# Side-chain swaps in a minibinder

The target is the tetratrico peptide repeat group 5 domain-containing protein from Actinomycetota.

Target sequence: MTGKELDRSVHLQLRTLSKENADGVAQHLVMVAALLEADEIDAAMAHAETAVRRAGRVPAAREALGMVAYRSGDFARALGEFRTVRRISGSDHLIPLMVDCERGLGRHERALDLAQSPEAKRLPTQEKVELAIVVSGIRRDLGQTDAALLALQIPQLKKSNQPRLAYAYADTLLGLGRADEAREWFQRAADADTDYETDAVERLEELDGVVPTDLLGGADEEDEEIEDSE

Starting binder: RRRERREAREEWRRFVREELAELEAEVRAIRERARGGSPRERRRAEEEIEELEEEFFDKVLAQREESMGAREFGEDLFLL

This is the structural model for those sequences.
Amino acid sequence: MTGKELDRSVHLQLRTLSKENADGVAQHLVMVAALLEADEIDAAMAHAETAVRRAGRVPAAREALGMVAYRSGDFARALGEFRTVRRISGSDHLIPLMVDCERGLGRHERALDLAQSPEAKRLPTQEKVELAIVVSGIRRDLGQTDAALLALQIPQLKKSNQPRLAYAYADTLLGLGRADEAREWFQRAADADTDYETDAVERLEELDGVVPTDLLGGADEEDEEIEDSE
Amino acid sequence: RRRERREAREEWRRFVREELAELEAEVRAIRERARGGSPRERRRAEEEIEELEEEFFDKVLAQREESMGAREFGEDLFLL
């Protein structure tokens, strides 16, 4: 196993290691990715910890451990690993996850401060979408559902390729009692959701009072067997 | 269809869970047999475990590609 299934940027990071060490660490990182996708968090943790022990200064190893910790709900550990990635790599791409870690720790003011930082404002488009979704969640935790809706009103909301953003917007509208508008946005989410990242179709059927046509293979609103997306 | 893709993912996850349980049982047995062994015997056990993990990954990857098409692992690690 050479780890060639990993992204090219990860391979570049591993070049600081001997070939034998790089191959071994790559194998563990590939195992983490596979096990996380399969919702096998405990098994993924063992591989992520080994990767960090062998290559603790390689950002990809730290990110992998942070992601496993995040998926397990250990937000303090995840945040520490993500901070290390930022320090080592200088990259800010993990800011949305770090904001969500602060939220998970109950540190809503710190989360909003990070979300409003200069580094957060310079994020690329997709990270800005993820950040908006997290900020809306923080606002909803605080009972500020109108502010949550405003946080989702970014230019990307009107694009046809943002199913998670449209879904969050629909769910927030429903929380405000605006069910007709919510239905419209769940439809937009469903139309964009080619990878079935959301349960927008099921939410539409629930709003319309329709029993799903695929009931035998159906899942609840949150498919517990599909960990990182729905 | 999106529902077919979801069902394929769920089936693949069940496949992985079953294969992982077998792998973990074999790894446990190998480590138990090597317990208290010489350094050479412990190295051989770890090499055997590495081979099993490679076989596991190849099996899981092949089933994933058959069920859901080829995509690189680790996309989630670098999208957020």

All structures and binding changes here are computed predictions, not lab measurements.

## R71Y and L77A

Would trading the starting binder, our first baseline, for the R71Y/L77A mutant improve predicted binding?

No, it is a setback. Binder loop residue R71 grazes target E37 and D195, while tyrosine grazes only E37. Alanine gives up binder L77's packing against target M67, and the binder shifts. The lost nonpolar contact may matter, but the two swaps cannot be judged separately.

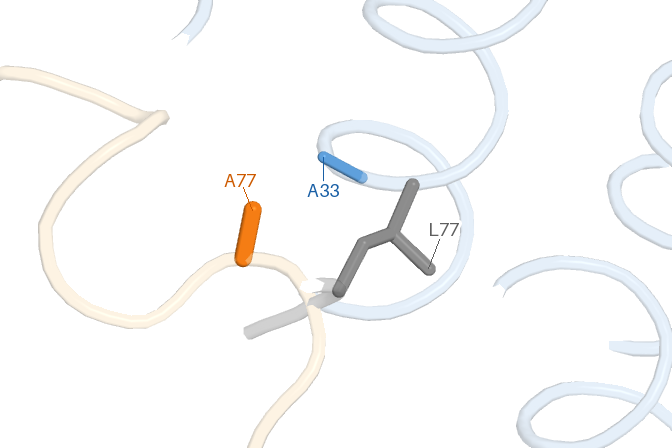
L77A near target A33, with the old binder overlaid on the new pose: old side chain gray, new orange, target blue. Dashes in these pictures mark polar contacts in a single prediction; the text counts only contacts that most of the models share.

## R2Q and R17M

Could R2Q with R17M give the binder a tighter hold on the target?

No, the predicted hold is far looser. In the baseline's first helix, R2 hydrogen-bonds to the backbone of target A190, and R17 forms a salt bridge with target E40. The mutant cannot be placed reliably, perhaps because it sheds positive charges facing an acidic surface.

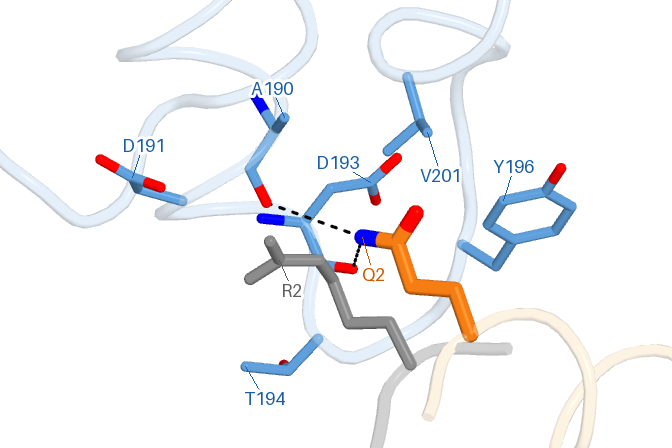
R2Q with target A190, D193, T194 and Y196.

## L20F and R64K

True or false: L20F with R64K would cost the binder some of its binding.

True, the predicted loss is large. Binder L20 rests against target L35, E40 and A43, while R64, in the binder's second helix, pairs with target E37. Phenylalanine may be too bulky, or lysine too short, but the mutant has no dependable pose to check.

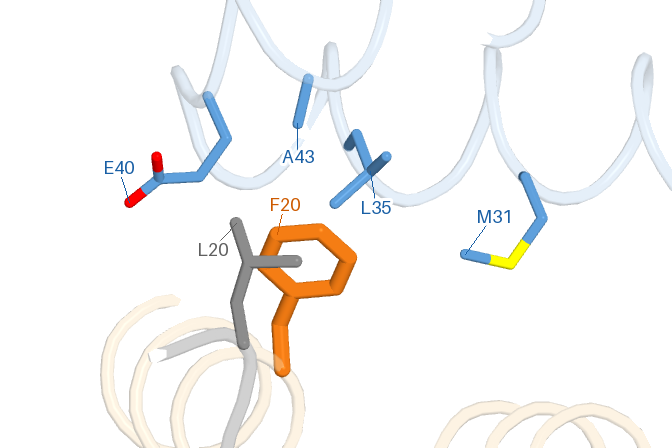
L20F with target M31, L35, E40 and A43.

## E54Y, L77E and L80W

Would the E54Y/L77E/L80W mutant improve on the baseline?

No, a setback is predicted. Binder Y54 settles against target M1, but E77 loses the leucine's contact with target M67. As the pose shifts, binder position 80 moves from target L97 and E130 to E63 and M67. The new aromatic contacts apparently fail to offset the losses.

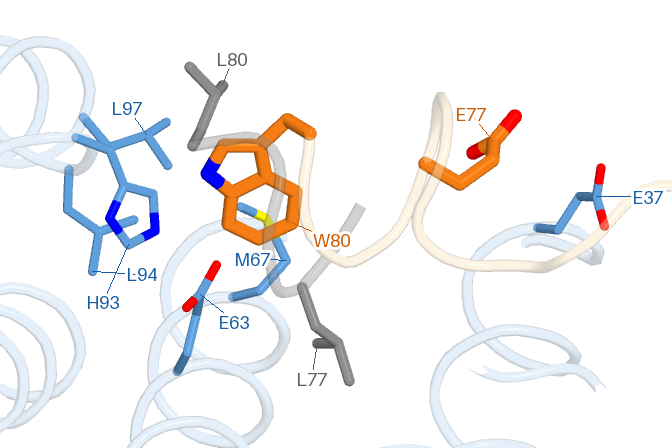
L80W and L77E near target E63, M67 and L97, with the old binder overlaid on the new pose.

## R13I and L80Y

Could R13I with L80Y tighten the binder's hold?

No, the modelled hold is much looser. Binder I13 still touches target A38 but cannot make arginine's hydrogen bond to the E37 backbone. Binder Y80 lies against target P96 and L97. New salt bridges form in the shifted pose, yet binder L20 and F57 lose packing on target L35 and A34, respectively, which may matter more.

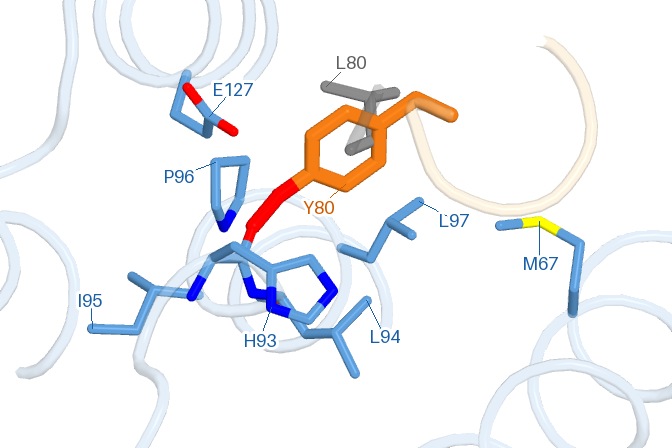
L80Y with target H93, P96 and L97.

## R13I and E53L

True or false: R13I with E53L would weaken binding.

True, predicted binding falls sharply, and no trustworthy pose emerges. Binder E53 only skims target Q27, M31 and H47 in the baseline. A second loss involving R13I suggests that the arginine's bond to target E37 matters, though neither mutant isolates it.

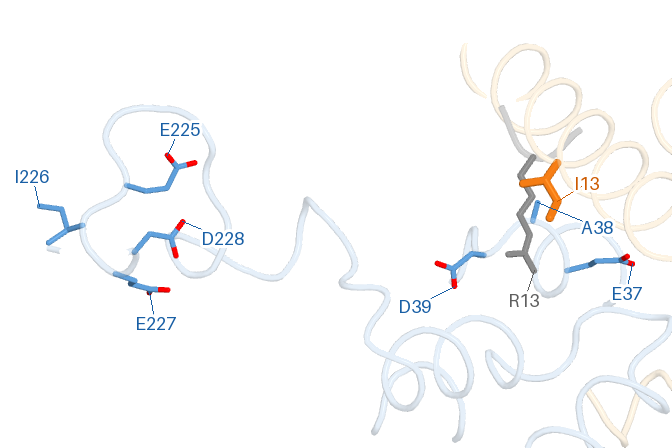
R13I with target E37, A38 and D39.

## R3Q, F56Y and L80F

Would replacing the baseline with the R3Q/F56Y/L80F mutant be an improvement?

No, it is a large predicted setback. Binder Q3 loses the salt bridge to target E205. Binder Y56 keeps target M31 but loses L35, possibly because a hydroxyl suits this nonpolar patch poorly. The pose changes, and binder F80 ends up against target A33.

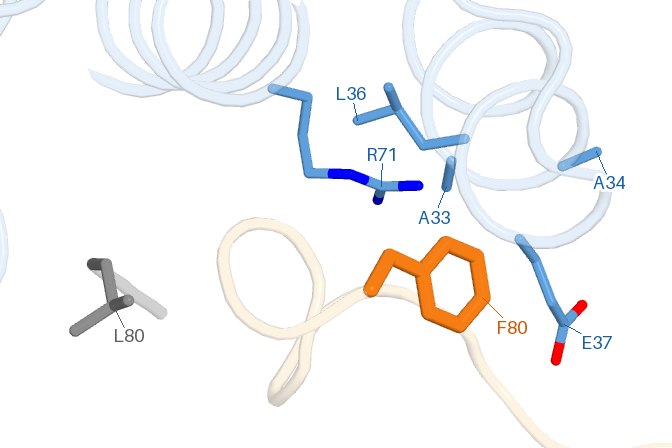
L80F near target A33, A34 and L36, with the old binder overlaid on the new pose.

## R3K and F56M

Could R3K with F56M give a firmer grip?

No, the computed grip is far weaker. Binder K3 keeps its charge yet loses the bridge to target E205. Binder M56 merely brushes target M31, where phenylalanine covers both M31 and L35, and the binder moves. A flexible chain may be a poor substitute for a broad ring here.

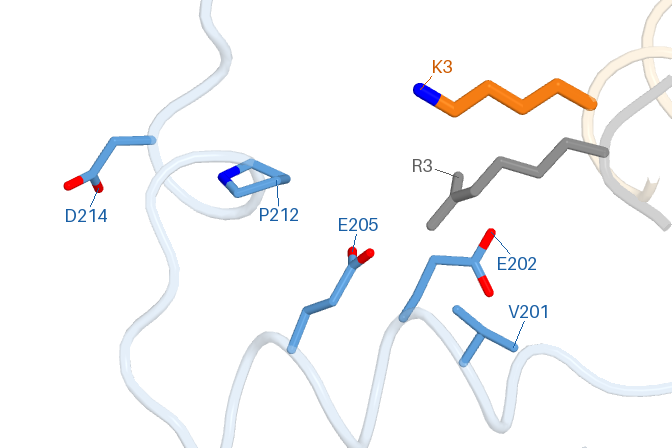
R3K with target E202, E205 and D214.

## R1L, R64I and L77Q

True or false: combining R1L, R64I and L77Q would cost some binding.

True, much of the predicted binding is lost, and the mutant's placement is uncertain. Binder R1 has no steady contact to lose. Likelier causes are that isoleucine cannot form binder R64's salt bridge with target E37, or that glutamine suits target M67 less well than leucine.

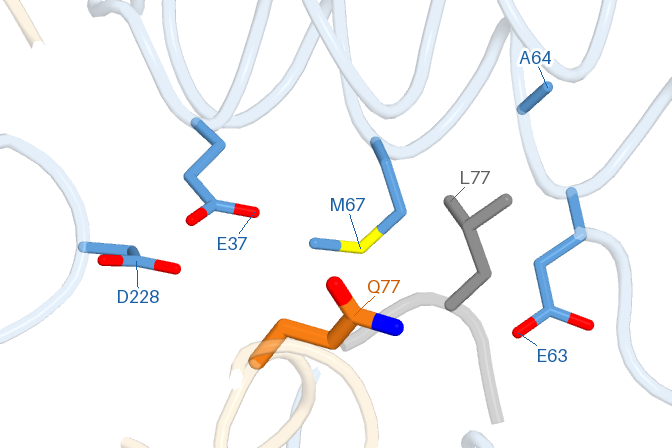
L77Q near target E63, A64 and M67, with the mutant overlaid on the baseline's pose.

## R5F and F56W

Would trading the baseline for the R5F/F56W mutant improve binding?

Yes, an improvement is predicted, and this becomes the baseline. Binder position 5 exchanges a hydrogen bond to target T194 and a salt bridge with D195 for packing on target Y196. Binder W56 keeps target M31 and L35 and adds A34, suggesting that the larger ring covers this patch better. The pose also shifts, bringing binder R2 to target T198 and E202. Either swap, or both, could be responsible.

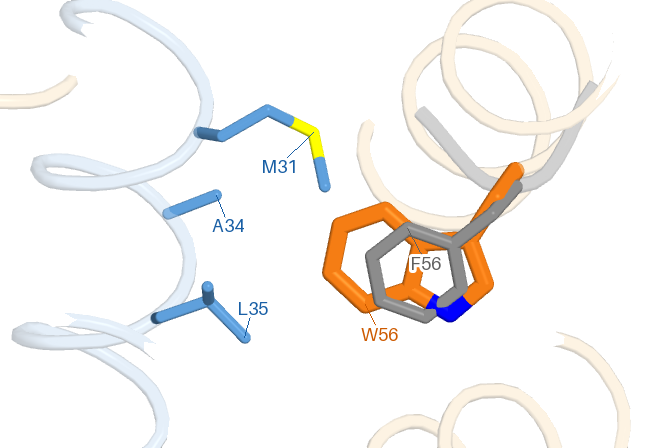
F56W with target M31, A34 and L35.

## R64V and L80Y

Could R64V with L80Y strengthen the hold?

No, the predicted hold is far looser, with no reliable pose. Binder L80 lacks a steady partner in this baseline, so suspicion falls on losing binder R64's bridge to target E37. Lysine, isoleucine and valine at that binder position all accompany large losses, though always alongside other swaps.

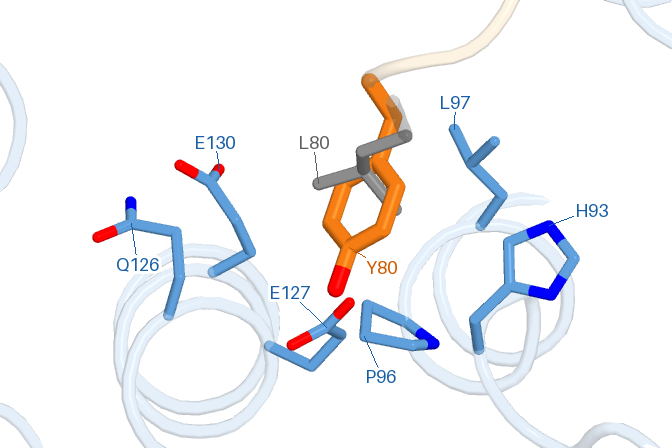
L80Y with target H93, P96, L97 and E130.

## R1S and L20S

True or false: R1S with L20S would cost the binder some binding.

False; it gains predicted binding, and both swaps join the baseline. Binder position 1 grazes target Y196 before and after. Binder S20 only brushes target L35 and A43, whereas leucine presses against L35 and E40. A small residue may be easier to accommodate, consistent with the L20F mutant, but the contacts do not clearly explain the gain.

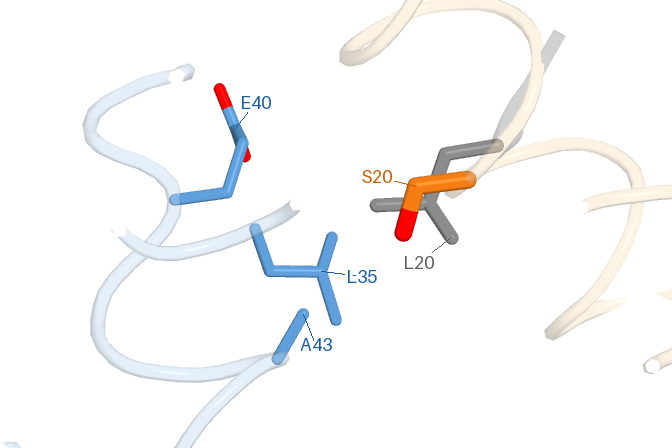
L20S with target L35, E40 and A43.

## F73E and L79M

Would the F73E/L79M mutant be a step up from the baseline?

No, it is a predicted step back. Binder F73 lies on target A33 and A34, a contact that glutamate loses, plausibly because alanines offer a charge nothing to pair with. Binder M79 also loses leucine's faint touch on target E63 and H93.

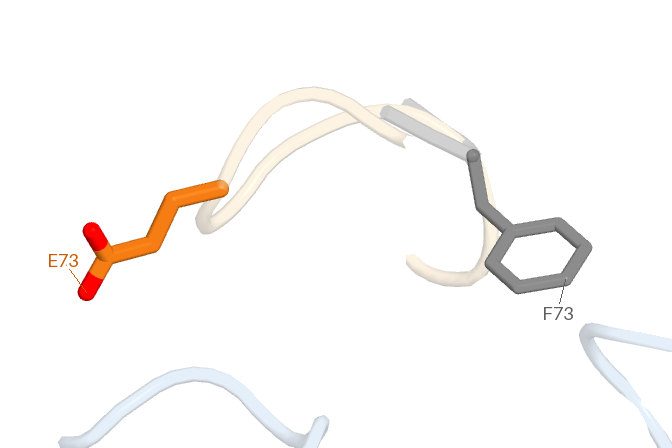
F73E, with the old binder overlaid on the new pose and no target residue close enough to draw.

## F57Y and L77G

Could F57Y with L77G give a tighter hold?

No, the modelled hold loosens greatly. Binder Y57 retains target V30 and A34 and adds M1 and E5 in an altered pose. Binder position 77 has no steady contact either way. The contacts leave the loss unexplained, though burying a hydroxyl or loosening the loop with glycine could be costly.

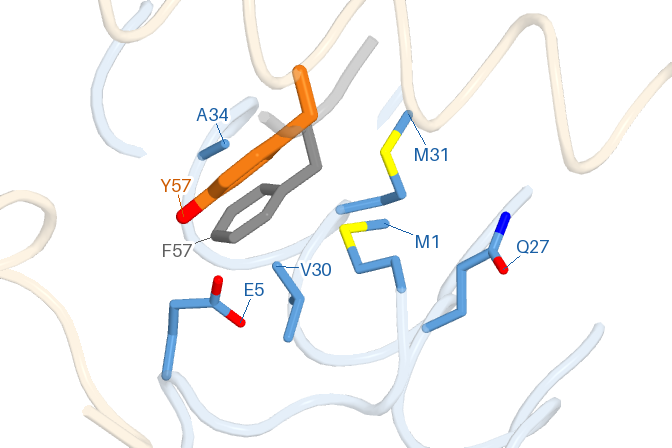
F57Y with target M1, E5, V30 and A34.

## R9V and F78Q

True or false: R9V with F78Q would sacrifice some binding.

True, the computed loss is large. Binder V9 drops a glancing contact with target Y196. Binder Q78 gives up phenylalanine's packing on target A64 and just reaches E63. The shifted binder gains hydrogen bonds to target Q27, which apparently do not compensate.

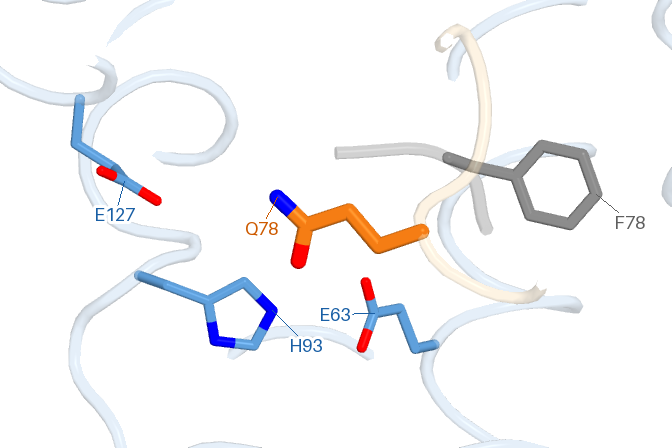
F78Q near target E63, H93 and E127, with the old binder overlaid on the new pose.

## R28A, L61M and L79F

Would moving to the R28A/L61M/L79F mutant improve binding?

Yes, predicted binding improves, and all three swaps enter the baseline. Where binder L79 hardly reaches target E63 and H93, F79 nestles among target L6, L29, A60, E63 and A64. Binder L77 also regains target M67. Filling this largely nonpolar pocket is the likeliest explanation, since binder positions 28 and 61 make no steady contact before or after, but L79F is not tested alone.

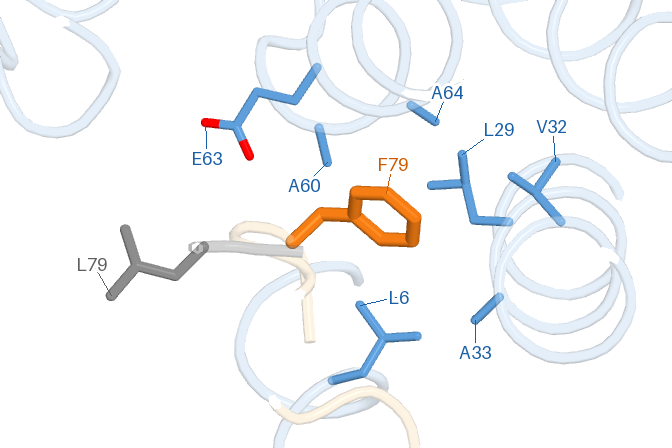
L79F among target L6, L29, A60, E63 and A64, with the old binder overlaid on the new pose.

## R2I and R13A

Could R2I with R13A tighten the grip?

No, the predicted grip is much looser. Binder I2 keeps target Y196 but loses V201, the hydrogen bond to the T198 backbone and the salt bridge with E202. Binder A13 keeps target A38 but loses the bond to E37's backbone, and the pose shifts. Packing alone seems unable to replace these polar interactions.

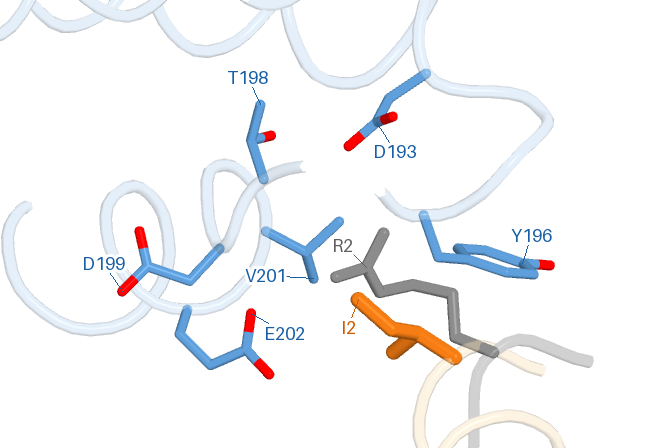
R2I with target Y196, T198, V201 and E202.

## V16Y and E72H

True or false: V16Y with E72H would reduce binding.

True, predicted binding drops steeply. Binder V16 sits against target A38, whereas tyrosine reaches target M31, L35 and A43 and hydrogen-bonds to H47. Binder position 72, previously unengaged, meets target E5, L6 and D7. However, the binder shifts, and its W12 and R13 lose their packing and hydrogen bond with target E37. The new contacts may come at the expense of better ones.

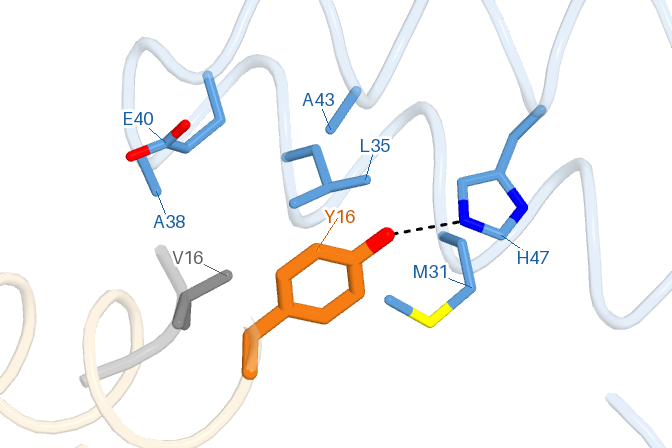
V16Y with target M31, L35, A38, A43 and H47.

## What the target wants from a binder

The best design carries R1S, R5F, L20S, R28A, F56W, L61M and L79F. It has a confidently modelled interface and is predicted to bind far better than the start.

Its sequence: SRREFREAREEWRRFVREESAELEAEVAAIRERARGGSPRERRRAEEEIEELEEEWFDKVMAQREESMGAREFGEDLFFL

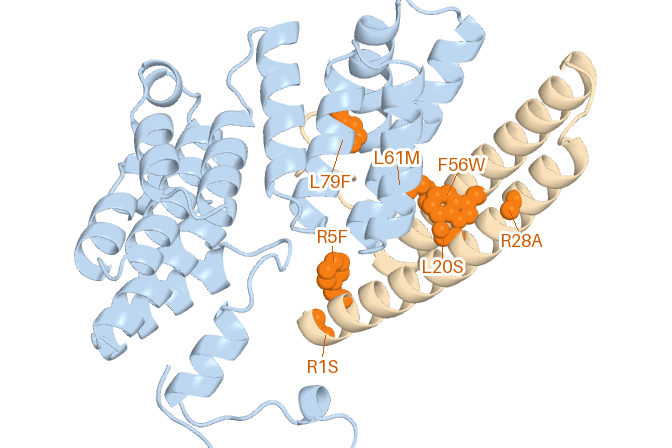
The final complex, with the target pale blue, the binder pale orange and side chains that differ from the start as orange spheres.

The predictions favor aromatic side chains on the target's nonpolar patches: binder W56, F57 and F73 along the target helix from V30 to L35, binder F79 in the pocket by target L6, L29 and A64, and binder F5 against target Y196. Around these they favor arginines, with binder R2 at target T198 and E202, binder R13 and R64 at target E37, and binder R17 at target E40. Small side chains appear to suit binder positions 16 and 20.

They disfavor removing those arginines, placing large rings at binder positions 16 or 20, tyrosine at 56 or 57, and polar replacements for binder F73 or F78. Because every mutant combines swaps, each of these preferences remains an inference.